The target was the bacterial toxin HicA.

Target sequence: MSSAERLLARMRQTAAGWGQDNLDALYKGFGFQAREGKHTVYKHPKYPQLRATVPRHGSLAKGYVRYAVKLIDTLKSLEEGGDE

Starting nanobody sequence, numbered sequentially along the chain: EVQLLESGGGEVQPGGSLRLSCAASGFTLSNYWMSWYRQAPGKQREWVSTIGLLDFIEYAESVKGRFTISRDNAKNTLYLQMSSLRAEDTAVYYCAKAEEVGFGEDYGEEGVDYWGQGTLVTVKP

Structure prediction before any mutation:
Amino acid sequence: MSSAERLLARMRQTAAGWGQDNLDALYKGFGFQAREGKHTVYKHPKYPQLRATVPRHGSLAKGYVRYAVKLIDTLKSLEEGGDE
Amino acid sequence: EVQLLESGGGEVQPGGSLRLSCAASGFTLSNYWMSWYRQAPGKQREWVSTIGLLDFIEYAESVKGRFTISRDNAKNTLYLQMSSLRAEDTAVYYCAKAEEVGFGEDYGEEGVDYWGQGTLVTVKP
């Protein structure tokens, strides 16, 4: 189990107590690419509909974490559907 | 030019329903995070609901279970179906466009690029 998969498992248990560094590690660990701007934008190169914007805060509202979990679950579903 | 035009406001009895519309032009609505905000007299504008990528939807706690956000991509229009309306829902309702996710009071109005002019909803006493 990768470190990103361990982060995902913990974020599923609680959306509380996570910051921008934690989501950065999560998204990059699942192959998302970051683009800098007013906030950091993460986009998956193979599935560009999978993207998120994260403010540069050390503590994030739970919605950002919940959305991140939804994004990664969607990615896993797409990959499980027969694409490598 | 980006434009957001709200409609559907009006007077309604307590417990009644209204559907607000926000016609968007100058951009493809489904590529962005779209939100409803409201402002009651003498109060700060507050977040109501957001619909975004992957049809991810969130609601303010005060409206959860009573309001439904949706969109019609063919008409490039955002909707807010309001039911079980109360006096405290009286406000000017604003449509908002953002590239960034916004979820309630923690995010505020940061990231909103464009606002509509607003539509008034009055819930009668």

All structures and outcomes described here were computed predictions of the binding interface, not measurements.

## Round 1: L53Y and E58D

Together, L53Y and E58D were predicted to loosen the binder's hold on the target, and neither was kept. In the starting design, binder L53 in CDR2 rested against target R51, while binder E58 grazed target R66. The mutant could not be placed reliably on the target, so its contacts offered no explanation.

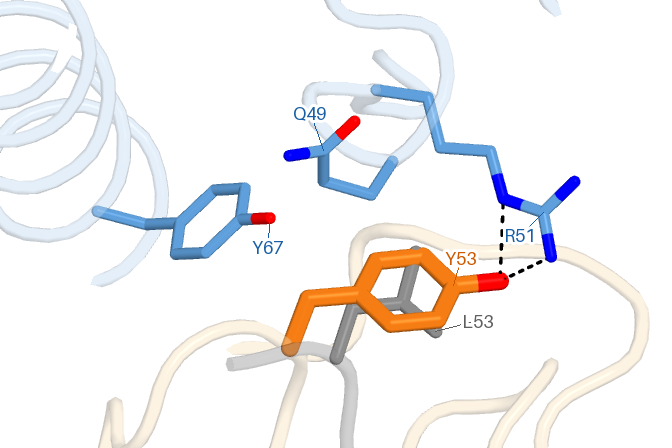
L53Y near target Q49, R51 and Y67, with the old side chain in gray, the new one in orange and target residues in blue. Only one of the repeated predictions is pictured each time, with dashes for its possible hydrogen bonds; only those that persist from model to model count as bonds in the text.

## Round 2: L53G

The L53G form was predicted to perform on a par with the parent sequence, the best design so far, and was not adopted. Removing the side chain exchanged packing on target R51 for faint contact with Y67 and K70, and the binder shifted position. The leucine therefore appeared dispensable.

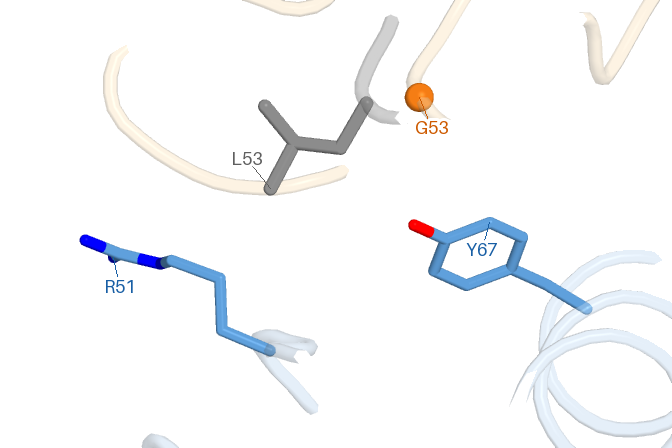
L53G with target R51 and Y67.

## Round 3: F56R and Y107L

The variant carrying F56R and Y107L was a far weaker predicted binder than the parent sequence and was discarded. Binder F56 in CDR2 had lain against R66, Y67 and K70 on a target helix, and binder Y107 in CDR3 against target P55 and Y64. No dependable complex emerged. An arginine beside target R66 and K70 might be repelled, but the mutations were not tested separately.

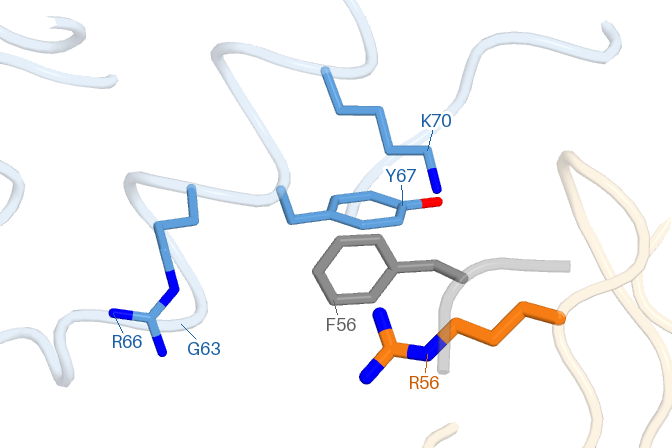
F56R beside target G63, R66, Y67 and K70.

## Round 4: F56V and D106S

F56V with D106S left the modelled hold looser, so the parent sequence stood. Binder D106 in CDR3 had made no lasting target contact, whereas F56 had covered target R66, Y67 and K70. Loss of the ring was thus the likelier cause, although the mutant's placement was too uncertain to confirm this.

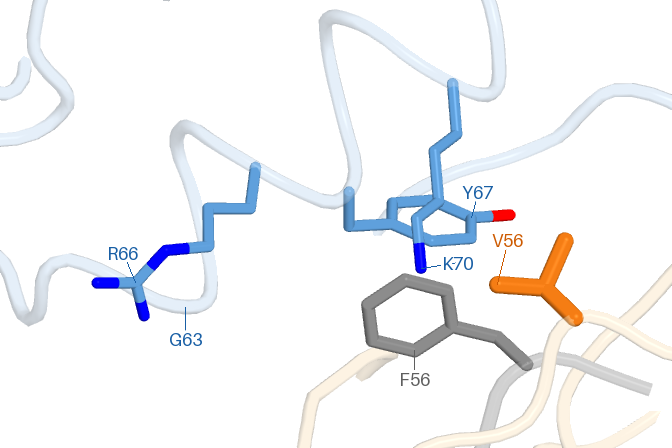
F56V with target G63, R66, Y67 and K70.

## Round 5: V101I

In the predictions, the V101I form did about as well as the parent sequence, and it was not retained. The CDR3 valine had only brushed target T53. Isoleucine reached target Y64 and Y67, and binder E58 settled against target R66. The contacts did not explain why this extra packing brought no benefit.

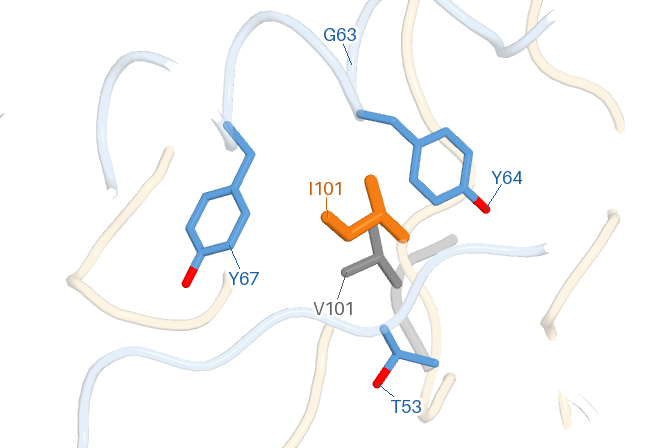
V101I among target T53, G63, Y64 and Y67.

## Round 6: G102Y and E105D

G102Y and E105D gave a stronger predicted binder, which became the parent sequence. Neither CDR3 position had previously made steady contact with the target. The new Y102 packed against target H39 and T53, D105 remained unengaged, and binder Y107 gained contact with target H57. The added ring plausibly extended the interface, though its effect was not isolated.

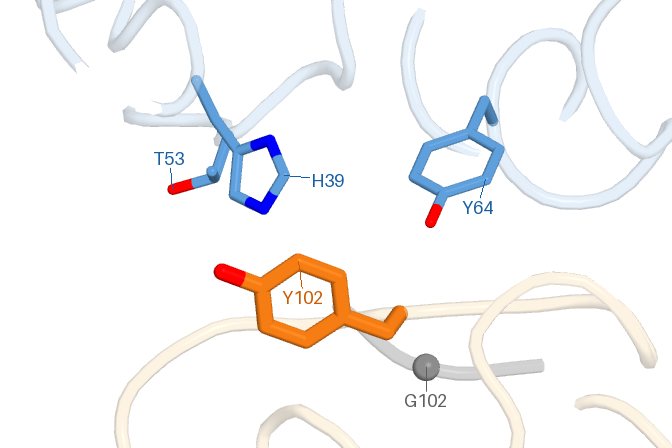
G102Y with target H39, T53 and Y64.

## Round 7: L53G and Y107E

L53G with Y107E tightened the computed hold, and both mutations were carried forward. Binder position 53 gave up target R51 for a light touch on Y67. Binder Y107 had packed against target H39, P55 and H57; glutamate kept the packing on P55 and H57 and hydrogen-bonded to both histidines. Since L53G alone had been neutral earlier, the gain probably came from pairing a carboxylate with these hydrogen-bond donors.

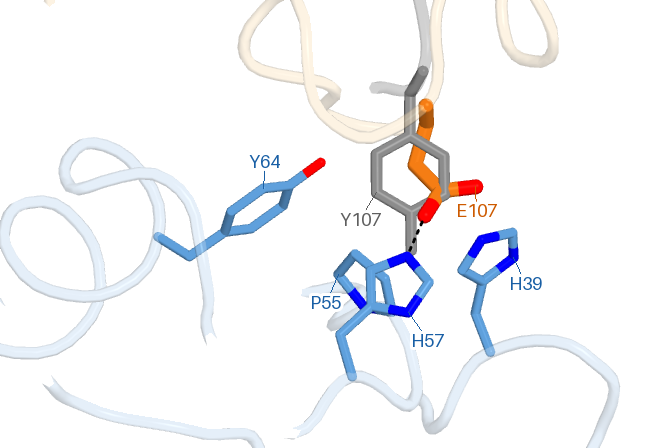
Y107E near target H39, P55, H57 and Y64.

## Round 8: L54K and V101I

The form with L54K and V101I was predicted to perform far worse than the parent sequence and was dropped. Binder L54 in CDR2 had nestled against target K70, L71 and T74, with its backbone hydrogen-bonded to K70, while V101 had skimmed target T53 and Y64. The mutant had no reliable binding orientation. Given the earlier tolerance of V101I, the likelier problem was a positive charge replacing nonpolar packing beside a target lysine.

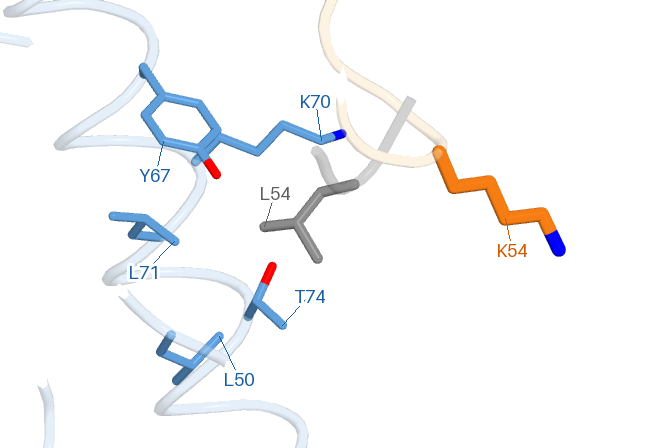
L54K laid onto the earlier design's pose, with target L50, Y67, K70, L71 and T74.

## Round 9: F56Y

As a variant of the parent sequence, F56Y was a weaker predicted binder and was set aside. Tyrosine met target R66, Y67 and K70 just as phenylalanine had, and binder E110 gained packing on target K38. These contacts did not account for the decline; the hydroxyl may have been costly to bury.

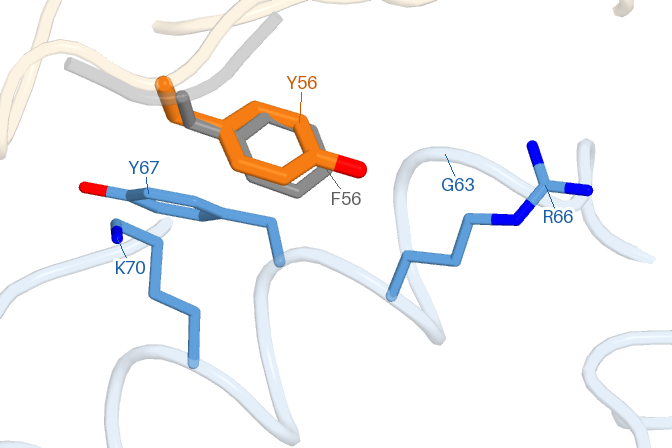
F56Y beside target G63, R66, Y67 and K70.

## Round 10: F56V

F56V alone left the predicted hold much looser and was not kept. Phenylalanine had spanned target R66, Y67 and K70, whereas the valine mutant could not be positioned with confidence. A short, branched side chain probably could not replace a flat ring against the target's tyrosine and the long stems of its arginine and lysine.

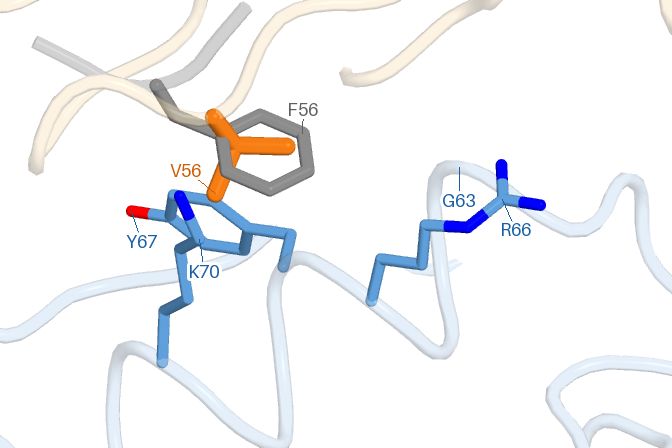
F56V near target G63, R66, Y67 and K70.

## Round 11: W33S

The W33S form fared worse in the predictions than the parent sequence, which was retained. Binder W33 in CDR1 had leaned on target Y67, but serine made no persistent contact. New packing between binder Y102 and target Y64 apparently did not make up for the lost aromatic contact.

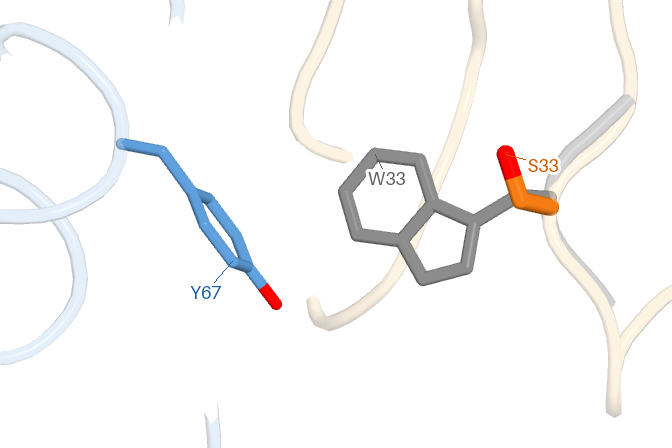
W33S with target Y67.

## Round 12: F56Q and E107M

F56Q and E107M produced a much weaker predicted binder and were rejected. They removed the ring that lay against target R66, Y67 and K70, along with the carboxylate that bonded to target H39 and H57. No trustworthy arrangement of the complex was found, and either loss could have contributed.

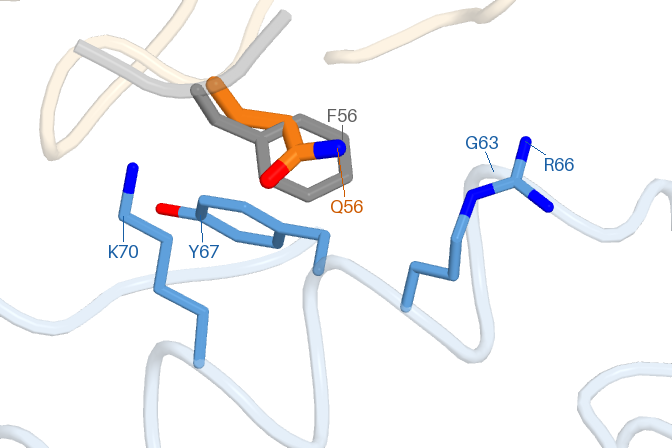
F56Q with target G63, R66, Y67 and K70.

## Round 13: V101E

V101E made the modelled hold far tighter and entered the parent sequence. Valine had scarcely reached target T53 and Y64. Glutamate packed against target A52, T53 and Y67 and hydrogen-bonded to the backbone of T53, in a strand. Its length and polar tip probably provided an anchor that valine and isoleucine could not. Elsewhere, binder D105 gained contact with target H57, while binder Y102 lost its packing and hydrogen bond with target H39.

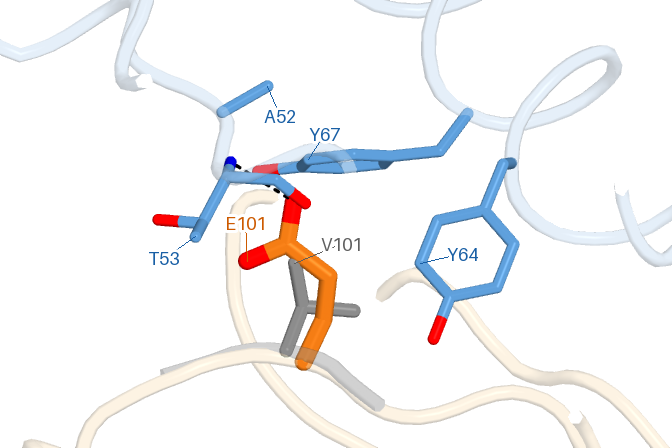
V101E among target A52, T53, Y64 and Y67.

## Round 14: E100L and Y102V

The form with E100L and Y102V roughly matched the parent sequence in predicted performance and was not adopted. Leucine at CDR3 position 100 rested on target T53 as glutamate had. Binder Y102 by now only grazed target Y64, and valine made no stable contact, suggesting that neither original side chain was essential here. Binder D105 gained a hydrogen bond to target Y64 as the F103 backbone lost its own. D105 also left target H57, while binder E107 gained packing on target P55.

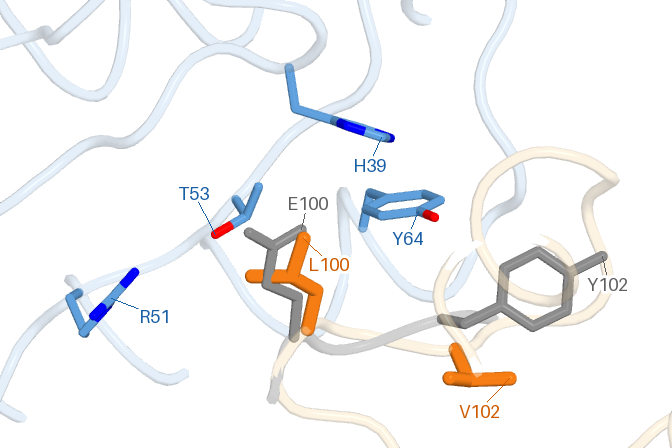
E100L and Y102V with target H39, R51, T53 and Y64.

## Round 15: F56Y

In the updated parent sequence, F56Y gave a weaker predicted binder and was discarded. The ring still lay against target R66, Y67 and K70, but nearby binder E58 lost its hydrogen bond to the target G63 backbone and its packing on R66. As in round 9, the site seemed to accommodate a hydroxyl poorly, here perhaps at a neighbour's expense.

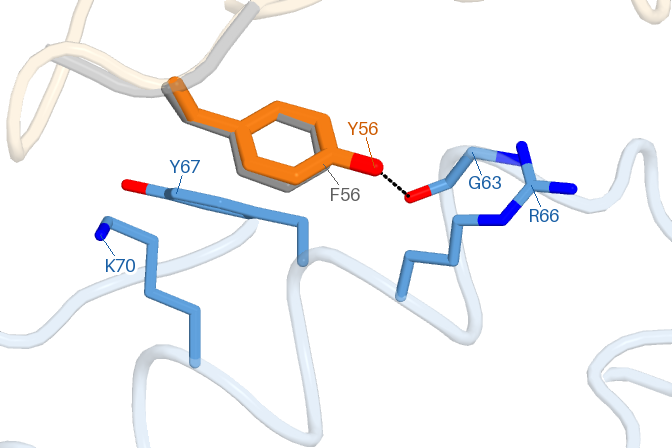
F56Y with target G63, R66, Y67 and K70.

## Round 16: E101P

E101P loosened the computed hold and was not carried forward. Proline kept contact with target Y67 but lost A52 and T53, including the backbone hydrogen bond, which its side chain cannot form. Binder E100 gained a salt bridge to target R51 and a hydrogen bond to T53, and binder Y102 returned to target H39. These gains apparently did not replace the glutamate anchor.

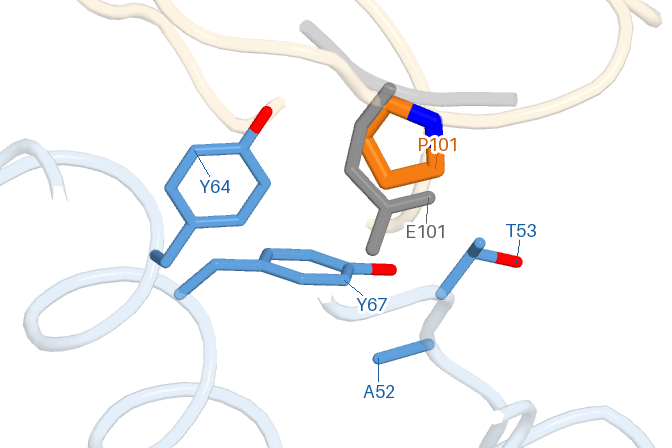
E101P near target A52, T53, Y64 and Y67.

## Round 17: D105E

The D105E form was predicted to perform worse than the parent sequence, so aspartate stayed. Binder D105 had packed against target H57 and Y64 and hydrogen-bonded to the A61 backbone, whereas glutamate held no steady contact. With the charge unchanged, the extra methylene probably spoiled the fit against this target loop.

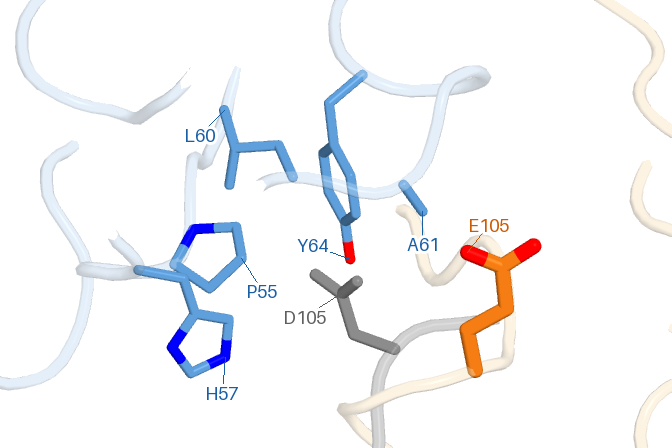
D105E with target P55, H57, L60, A61 and Y64.

## Round 18: E58D and F103Y

The variant with E58D and F103Y was a far weaker predicted binder and was dropped. The shorter D58 kept the salt bridge to target R66 but lost the hydrogen bond to the G63 backbone and the packing on both residues. In CDR3, Y103 preserved phenylalanine's contacts with target G63 and Y64 but lost Y67. Binder E101 also left target Y67, gaining a salt bridge to R51, and binder D105 left target H57. Either mutation could have disturbed the fit along the target helix.

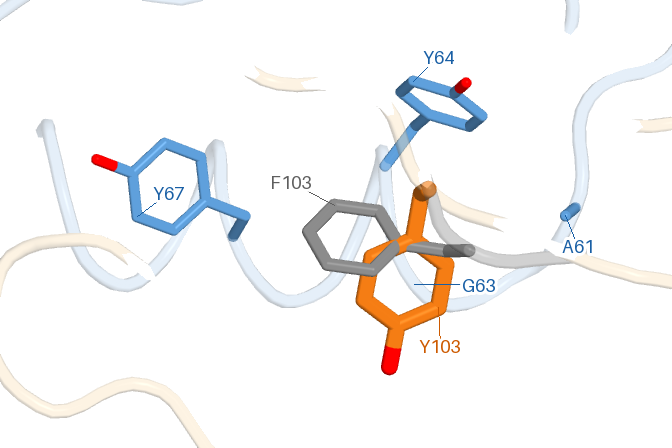
F103Y beside target A61, G63, Y64 and Y67.

## Final design and target preferences

The best design arose in round 13. It carried L53G, V101E, G102Y, E105D and Y107E, had a confidently modelled interface, and was predicted to bind far better than the starting nanobody.

Final sequence: EVQLLESGGGEVQPGGSLRLSCAASGFTLSNYWMSWYRQAPGKQREWVSTIGGLDFIEYAESVKGRFTISRDNAKNTLYLQMSSLRAEDTAVYYCAKAEEEYFGDDEGEEGVDYWGQGTLVTVKP

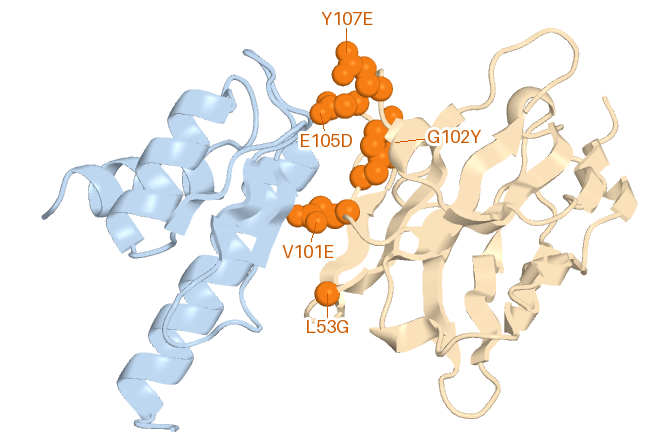
The whole final complex, with the target in pale blue, the binder in pale orange and side chains that differ from the start as orange spheres.

The predictions favored a binder that covered the target helix around Y67 with aromatic and nonpolar side chains: tryptophan at 33, leucine at 54, and phenylalanine at 56 and probably 103. Around this core they favored acidic residues of the right length to reach the target backbone: glutamate at 101 for T53, aspartate at 105 for A61, and probably glutamate at 58 for G63. Binder E58 and E110 also formed salt bridges with target R66 and K38, respectively. Glutamate at 107 accompanied a gain but was not among the main final contacts, and binder positions 53, 100 and 102 tolerated some change.

The predictions disfavored every tested replacement of binder F56, even tyrosine, as well as serine at 33, proline at 101 and glutamate at 105. On the less direct evidence of paired mutations, they also argued against lysine at 54 and against combining aspartate at 58 with tyrosine at 103.